The target was a DUF1292 domain-containing protein from Bacillota, a small and very acidic chain. Its site took in a helix near the C-terminus, neighbouring strands and several loops.

Target sequence: MKEDYGNDFVTIIDDEGNEFELELLDTIDYNGESYAAFLPTDMDEDDPDYGLILLNIVTDENGDELYESIDDDEKLEQVHQMFLTIFEAEADDEE

Starting antibody Fv: VH: QVQLVQSGAEVKKPGSSVKVSCKASGGTFSNSLFSWVRQAPGQGLEWMGGIVAFSGTANYAQKFQGRVTITADESTSTAYMELSSLRSEDTAVYYCARFDLWKLIRFFWGQGTLVTVSS VL: DIVMTQSPDSLAVSLGERATINCKSSQSLSQRSRRPHWFAWYQQKPGQPPKLLIYWISRRASGVPDRFSGSGSGTDFTLTISSLQAEDVAVYYCQQMRGIRLTFGQGTKVEIK

Predicted structure:
Amino acid sequence: MKEDYGNDFVTIIDDEGNEFELELLDTIDYNGESYAAFLPTDMDEDDPDYGLILLNIVTDENGDELYESIDDDEKLEQVHQMFLTIFEAEADDEE
Amino acid sequence: QVQLVQSGAEVKKPGSSVKVSCKASGGTFSNSLFSWVRQAPGQGLEWMGGIVAFSGTANYAQKFQGRVTITADESTSTAYMELSSLRSEDTAVYYCARFDLWKLIRFFWGQGTLVTVSS
Amino acid sequence: DIVMTQSPDSLAVSLGERATINCKSSQSLSQRSRRPHWFAWYQQKPGQPPKLLIYWISRRASGVPDRFSGSGSGTDFTLTISSLQAEDVAVYYCQQMRGIRLTFGQGTKVEIK
Repeated sequence: MKEDYGNDFVTIIDDEGNEFELELLDTIDYNGESYAAFLPTDMDEDDPDYGLILLNIVTDENGDELYESIDDDEKLEQVHQMFLTIFEAEADDEE
Repeated sequence: QVQLVQSGAEVKKPGSSVKVSCKASGGTFSNSLFSWVRQAPGQGLEWMGGIVAFSGTANYAQKFQGRVTITADESTSTAYMELSSLRSEDTAVYYCARFDLWKLIRFFWGQGTLVTVSS
Repeated sequence: DIVMTQSPDSLAVSLGERATINCKSSQSLSQRSRRPHWFAWYQQKPGQPPKLLIYWISRRASGVPDRFSGSGSGTDFTLTISSLQAEDVAVYYCQQMRGIRLTFGQGTKVEIK
């Protein structure tokens, strides 16, 4: 693949050792917490599991950043709304 | 399974208004961005505006600001576009298009609604 | 708003040959931090709504043949049809979305020479 904008790819390894390749779309910081939004790279858009993946960014005891799932459905929706709000504000953003 | 069905063709006089409906089925209505795009005969695609169903936030192309109103009604799963002060150059096919804000893949398009503005 | 300008306005290519369509944005689509910018290519035939070919600059939509590919960054984007087929005769549009605001290129008509 030639160099394209938006090609920040991250490999996530879960507790079971499964690897997931995700394309990073954006990150946000809010009230001392950090979140990332991703899209899967190796999944068809017709796959019922395809969609936006939202993760919490946390720092371990060694200062390394990790991605954690957001298990609370209410929190997940709240984080989605945060990204949506930033997305909507871009329409007014004149750099 | 996602489907958009628009209201039928209309013939309008200059100076009047038209309101086109777009009935959505499939998916989750509140997760949707509904955009309205028109195409005059033999011309390209022109974005008019859109609405985020969940927030009710609407945004309009500058060209149509003040003449277009876009709304969404979750109870009927229907989006609307109303264009006022019609002129002959408003003759076009009007498309609604739906974008799932959780999937970020594609717009699903309605079949289009021909609006003809003539004396 | 971001203006999208396609070139050429029309293109005639022999069957089996490469067709290349360019789209240039009035502002960079890739300068805002790490956020990729929504960018898509559509195919439209008479009497039909637009059909998605490429989304997120280079991802091929489901059911779209491998001969279609997209690339680009910054202000310059390209749709390539590696081996033109008769069914590829259509008008092609580029499209960007910033926030919920869309803009389309003016279209490129592709014909068989």

Every structure here, and every gain, loss or tie, was computed rather than measured. H: and L: mark the binder's heavy and light chains, target residues carry no prefix, and numbering runs sequentially along each chain. The starting design served as the first reference.

H:L104Y with L:R34Y and L:S58T appeared detrimental to predicted binding. H:L104 had rested against L52, L:R34 had grazed L24 and L25, and L:S58 had no lasting partner. The mutant could not be placed reliably, so the cause remained unclear.

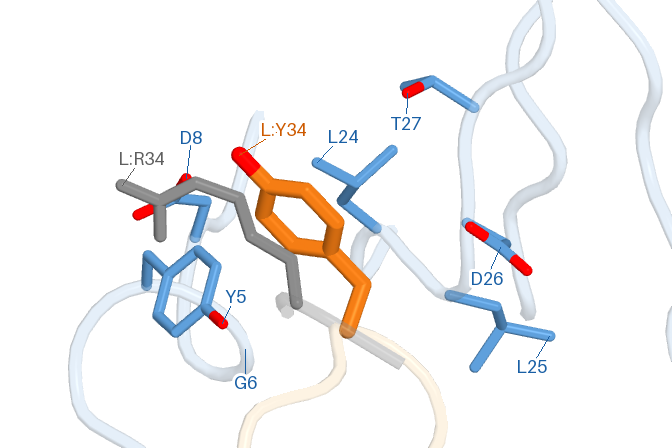
L:R34Y beside Y5, L24, L25 and D26, with the old side chain gray, the new one orange and target residues blue. Only one of the repeated predictions is pictured each time, with dashes for its possible hydrogen bonds; the text counts only contacts that most of the models share.

L:L29A left the Fv a much stronger predicted binder and became the reference. This CDR-L1 position merely traded a glancing contact with Y5 for one with E90, while H:K103 settled against Y50. The local contacts hardly explained so large a gain, though a smaller side chain may have let the loop sit differently.

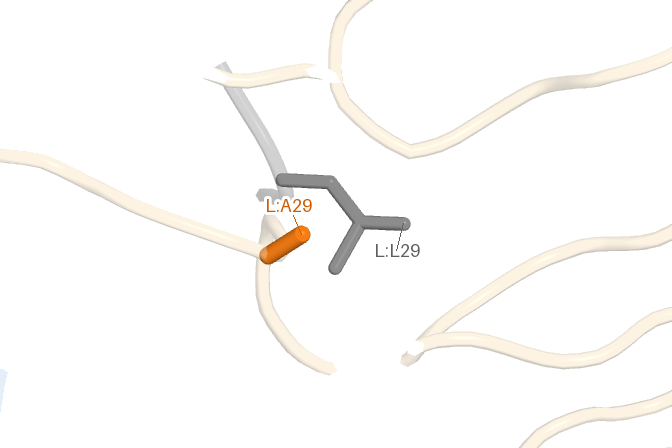
L:L29A, with the old binder laid onto the new pose.

H:W102F, H:I105H and L:R98Y together greatly weakened modelled binding. In CDR-H3, H:W102 had paired backbones with L52, packed against L52, L54, L76 and H80, and hydrogen-bonded to H80. H:I105 had lain against E45 and Y50, while L:R98 only skimmed the helix end. No dependable pose emerged. Phenylalanine lacks tryptophan's breadth and ring NH, making that mutation a plausible but unisolated cause.

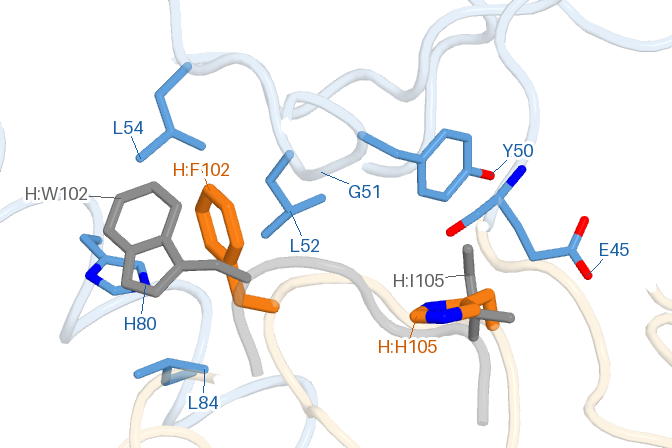
H:W102F and H:I105H among E45, Y50, L52, L54 and H80.

H:V52L, L:R35W and L:A61L looked beneficial in the prediction and were carried forward. In a shifted pose, L:35 exchanged a salt bridge to E23 for packing against L25, D26, F83 and I86 and a hydrogen bond to D26. H:L52 kept E88 and reached F87, and L:L61 closed onto E45, although H:R106 lost its salt bridge there. The added nonpolar contact probably outweighed the lost charge pairs.

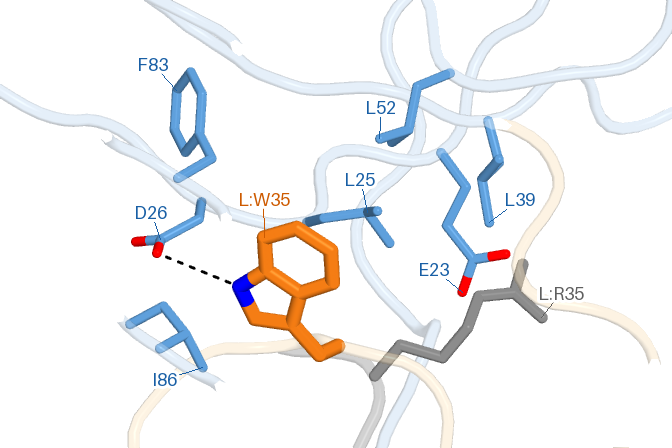
L:R35W among E23, L25, D26, F83 and I86.

H:I105V with L:Q31E and L:P36A made a weaker predicted binder. Valine retained E45 and Y50, and L:36 moved from the fringe of L25 and L39 onto E90. L:31 lost its faint touch on I86, and H:F54 left Q81. An extra carboxylate near so acidic a target may have been costly.

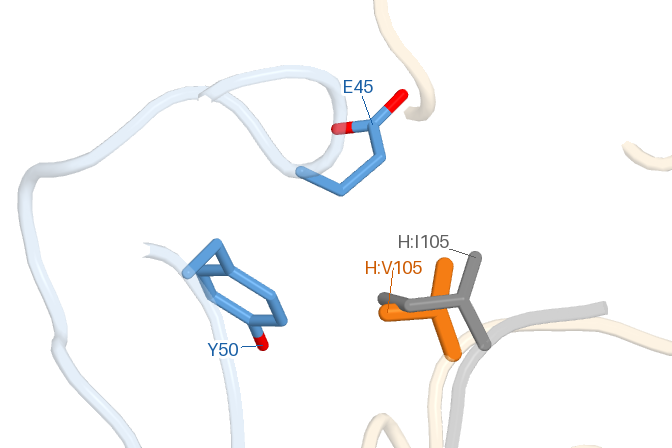
H:I105V beside E45 and Y50.

L:R101H left computed binding essentially unchanged, and the reference stood. Neither side chain at this CDR-L3 position engaged the target consistently, and the loss of the hydrogen bond from H:T57 to E88 carried no evident cost.

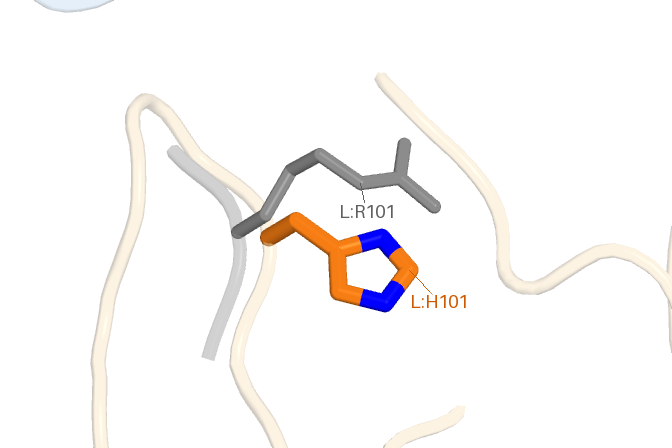
The two side chains of L:R101H.

H:I105V, L:W35I and L:L61A appeared highly detrimental to modelled binding. Valine again held E45 and Y50, but L:I35 reached only F87, where tryptophan had spanned strand and helix. L:A61 scarcely reached E45, and L:Y55 lost its hydrogen bond to that residue. Reduced packing from the light chain seemed the likeliest explanation.

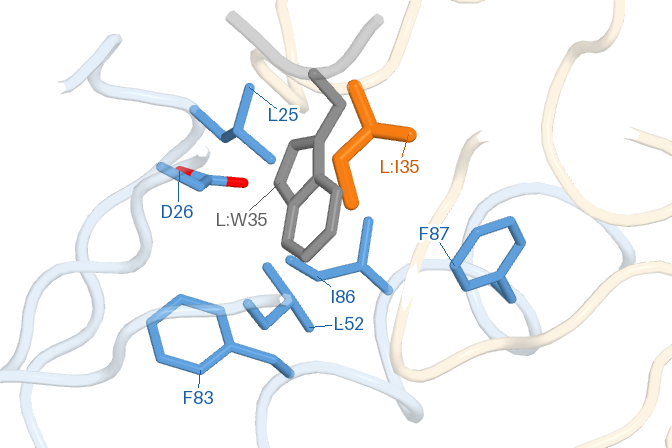
L:W35I among L25, D26, F83, I86 and F87.

H:L101M, L:A29L and L:P36A produced a stronger predicted binder, which became the reference. Methionine preserved leucine's backbone hydrogen bond to H80 and its packing against L84 and F87. L:A36 again met E90, and L:29 had no steady partner either way, so alanine there was evidently dispensable by then. The pose shifted, bringing H:K103 to the P48 backbone, H:L104 to L39 and H:R106 into a salt bridge with D46. Removing proline or adding flexible methionine may have allowed this resettling.

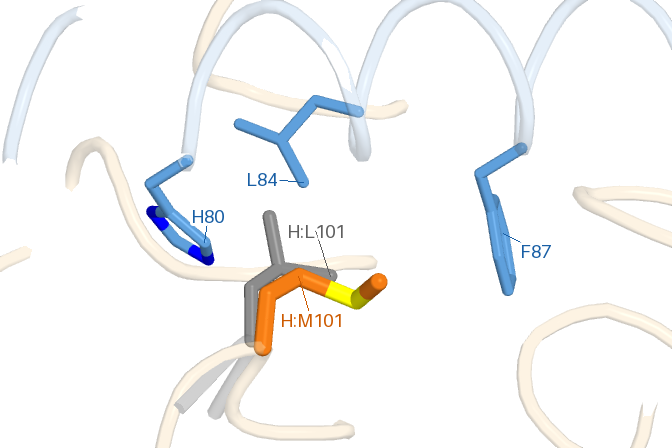
H:L101M beside H80, L84 and F87.

H:L52M with H:I105R and L:G99N sharply weakened predicted binding. H:L52 had leaned on L84 and H:I105 on E45 and Y50, while L:G99 lay just within reach of F87, E90 and A91. Larger side chains might have crowded the interface, but without a trustworthy pose that stayed a guess.

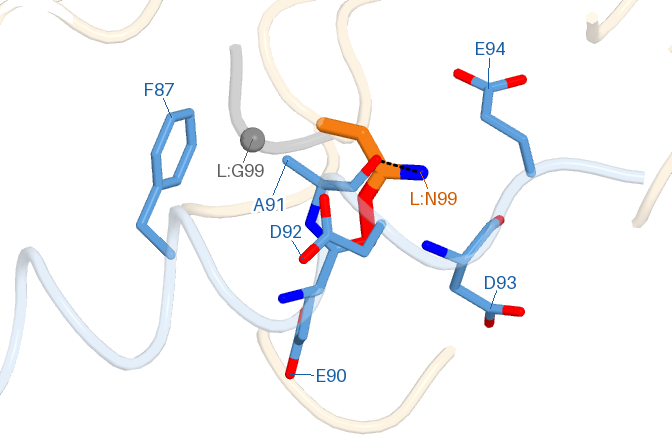
L:G99N near F87, E90, A91 and D93.

H:K103R, L:W35R and L:L61A looked very damaging in the calculation. L:W35 had by then nestled among L25, D26, L52, F83, L84 and F87, hydrogen-bonding to the F83 backbone. In the altered pose, arginine kept only L25 and D26, forming a salt bridge with the latter. H:103 swapped hydrogen bonds to the P48 and Y50 backbones for one to the E45 backbone, and L:61 loosened from E45. New charge pairs apparently could not replace the lost packing.

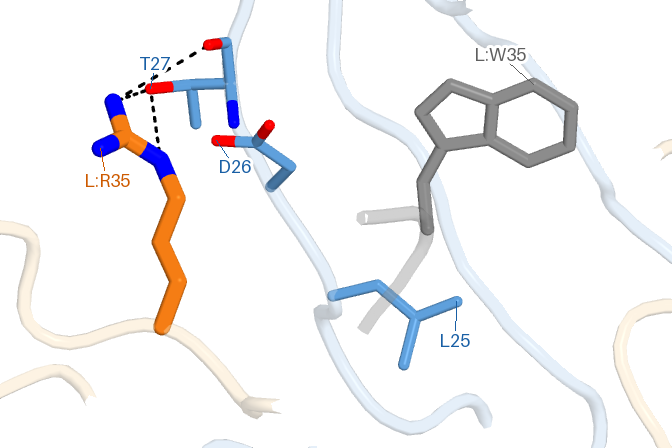
L:W35R near L25, D26 and T27, with the old binder laid onto the new pose.

H:F54L, H:I105V and L:R101H left the Fv a stronger binder in the model, and all three were kept. H:L54 retained Q81 but released L84, H:V105 retained E45 and Y50, and L:H101 sat against A91 as arginine had. The gain may have arisen at the target's tail, where L:R98 bonded to the D93 backbone and the L:D1 backbone to E94, despite the latter pair's like charges. With H:I105V and L:P36A both now accepted, L:Q31E became the main suspect in their earlier joint loss.

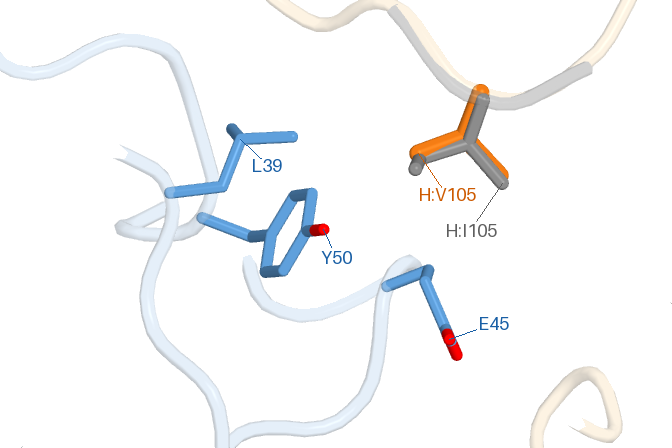
H:I105V with L39, E45 and Y50.

The reversions H:L54F, H:M101L and L:W35R were predicted to weaken binding severely. The pose moved, and L:R35 only brushed D26, abandoning tryptophan's hydrophobic contacts. H:L101 kept L84 and F87 but lost the H80 hydrogen bond, while H:54 slid from Q81 to L84 and E88. Removal of L:W35 had once more accompanied a large loss.

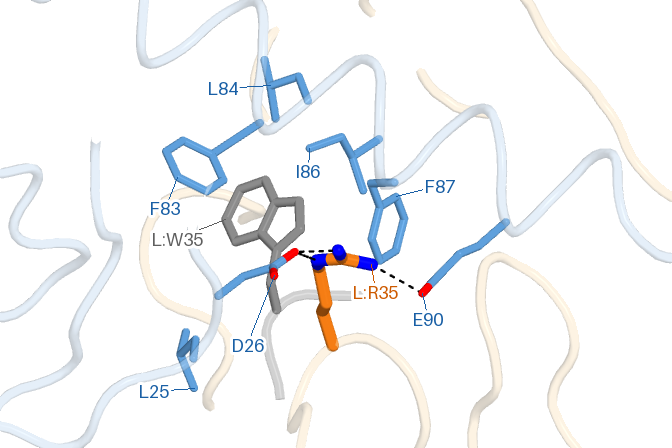
L:W35R among L25, D26, F83, L84 and F87.

H:M101V with H:R106T and L:S33T appeared strongly detrimental to computed binding. Valine held F87 but gave up L84 and H80, H:T106 lost the D46 salt bridge, and L:T33 lost serine's hydrogen bond to D26. H:W102 also slipped off L54 and L76, suggesting that short, branched residues had unsettled CDR-H3.

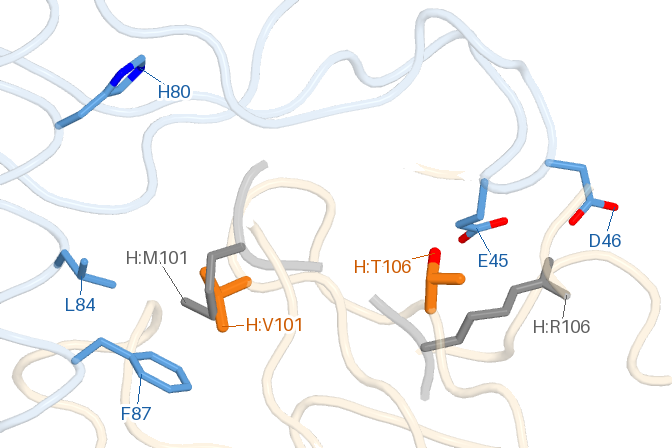
H:M101V and H:R106T with E45, D46, H80, L84 and F87.

L:L29F, L:R34V and L:Y55L gave a far weaker predicted binder. L:L29 had only grazed Y5, but L:R34 had made a salt bridge to E23, bonded to the Y5 and G6 backbones and paired backbones with L25. The framework residue L:Y55 had hydrogen-bonded to E45. The mutant found no convincing pose, plausibly because aliphatic side chains could not supply the polar contacts.

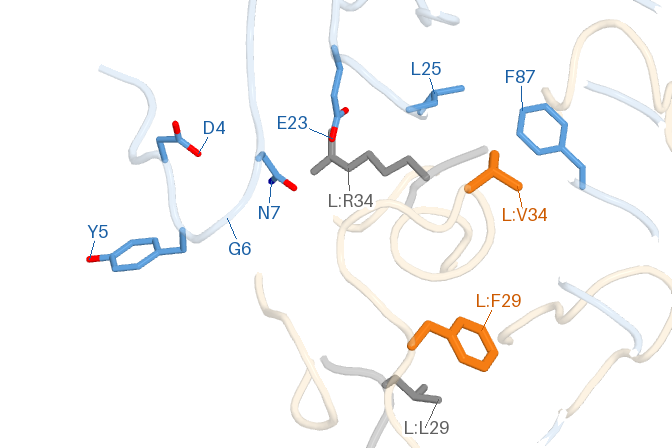
L:R34V and L:L29F near Y5, G6, E23 and L25.

L:S33A, L:W35G and L:R98Y greatly reduced modelled binding. They removed the hydroxyl beside D26, the ring between strand and helix, and the arginine that had bonded to the E90 and D93 backbones. The resulting complex was too uncertain to apportion blame.

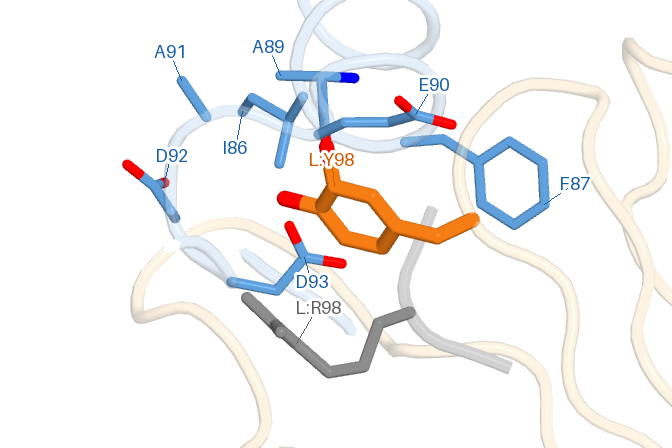
L:R98Y near F87, E90, A91 and D93.

H:T57A with L:F39L and L:I57L looked highly unfavorable for predicted binding. Alanine lost threonine's hydrogen bond and packing with E88, L:57 came away from D4 and Y5, and L:39 lost its marginal contact with Y5. The H:M101 bond to H80 and the H:R106 bridge to D46 also disappeared, so these modest substitutions seemed to have loosened the wider interface.

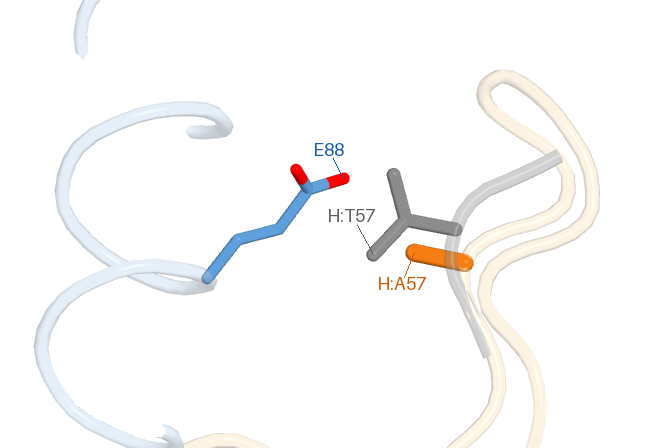
H:T57A beside E88.

The best design was therefore the reference reached with H:F54L, H:I105V and L:R101H, which also carried H:V52L, H:L101M, L:R35W, L:P36A and L:A61L. It had a confidently modelled interface and was predicted to bind far better than the start.

Final Fv: VH: QVQLVQSGAEVKKPGSSVKVSCKASGGTFSNSLFSWVRQAPGQGLEWMGGILALSGTANYAQKFQGRVTITADESTSTAYMELSSLRSEDTAVYYCARFDMWKLVRFFWGQGTLVTVSS VL: DIVMTQSPDSLAVSLGERATINCKSSQSLSQRSRWAHWFAWYQQKPGQPPKLLIYWISRRLSGVPDRFSGSGSGTDFTLTISSLQAEDVAVYYCQQMRGIHLTFGQGTKVEIK

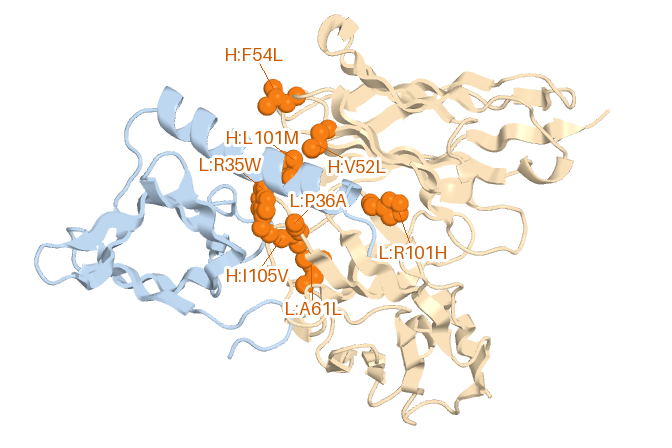
The final complex, with the target pale blue, the binder pale orange and side chains differing from the start as orange spheres.

Overall, the predictions favored a hydrophobic centre with a polar rim. At the centre they preferred tryptophan at L:35, bridging L25 to F83, L84 and F87. Every mutant that removed it fared far worse, although none changed it alone. Alongside it lay H:W102 against L52, L54, L76 and H80, a long nonpolar side chain such as methionine at H:101, leucine at H:104, and valine or isoleucine at H:105.

At the rim, the favored designs offered well-placed cations and hydrogen-bond donors: L:R34 to E23, H:R106 to D46, L:S33 to D26, L:Y55 to E45, H:T57 to E88, and H:K103 and L:R98 to the target's backbone. The predictions disfavored combinations that stripped those groups, shrank either tryptophan, put histidine or arginine at H:105, or added an acid at L:31. Acidic as the target was, they favored positive charge around its hydrophobic patch and nonpolar bulk on the patch itself.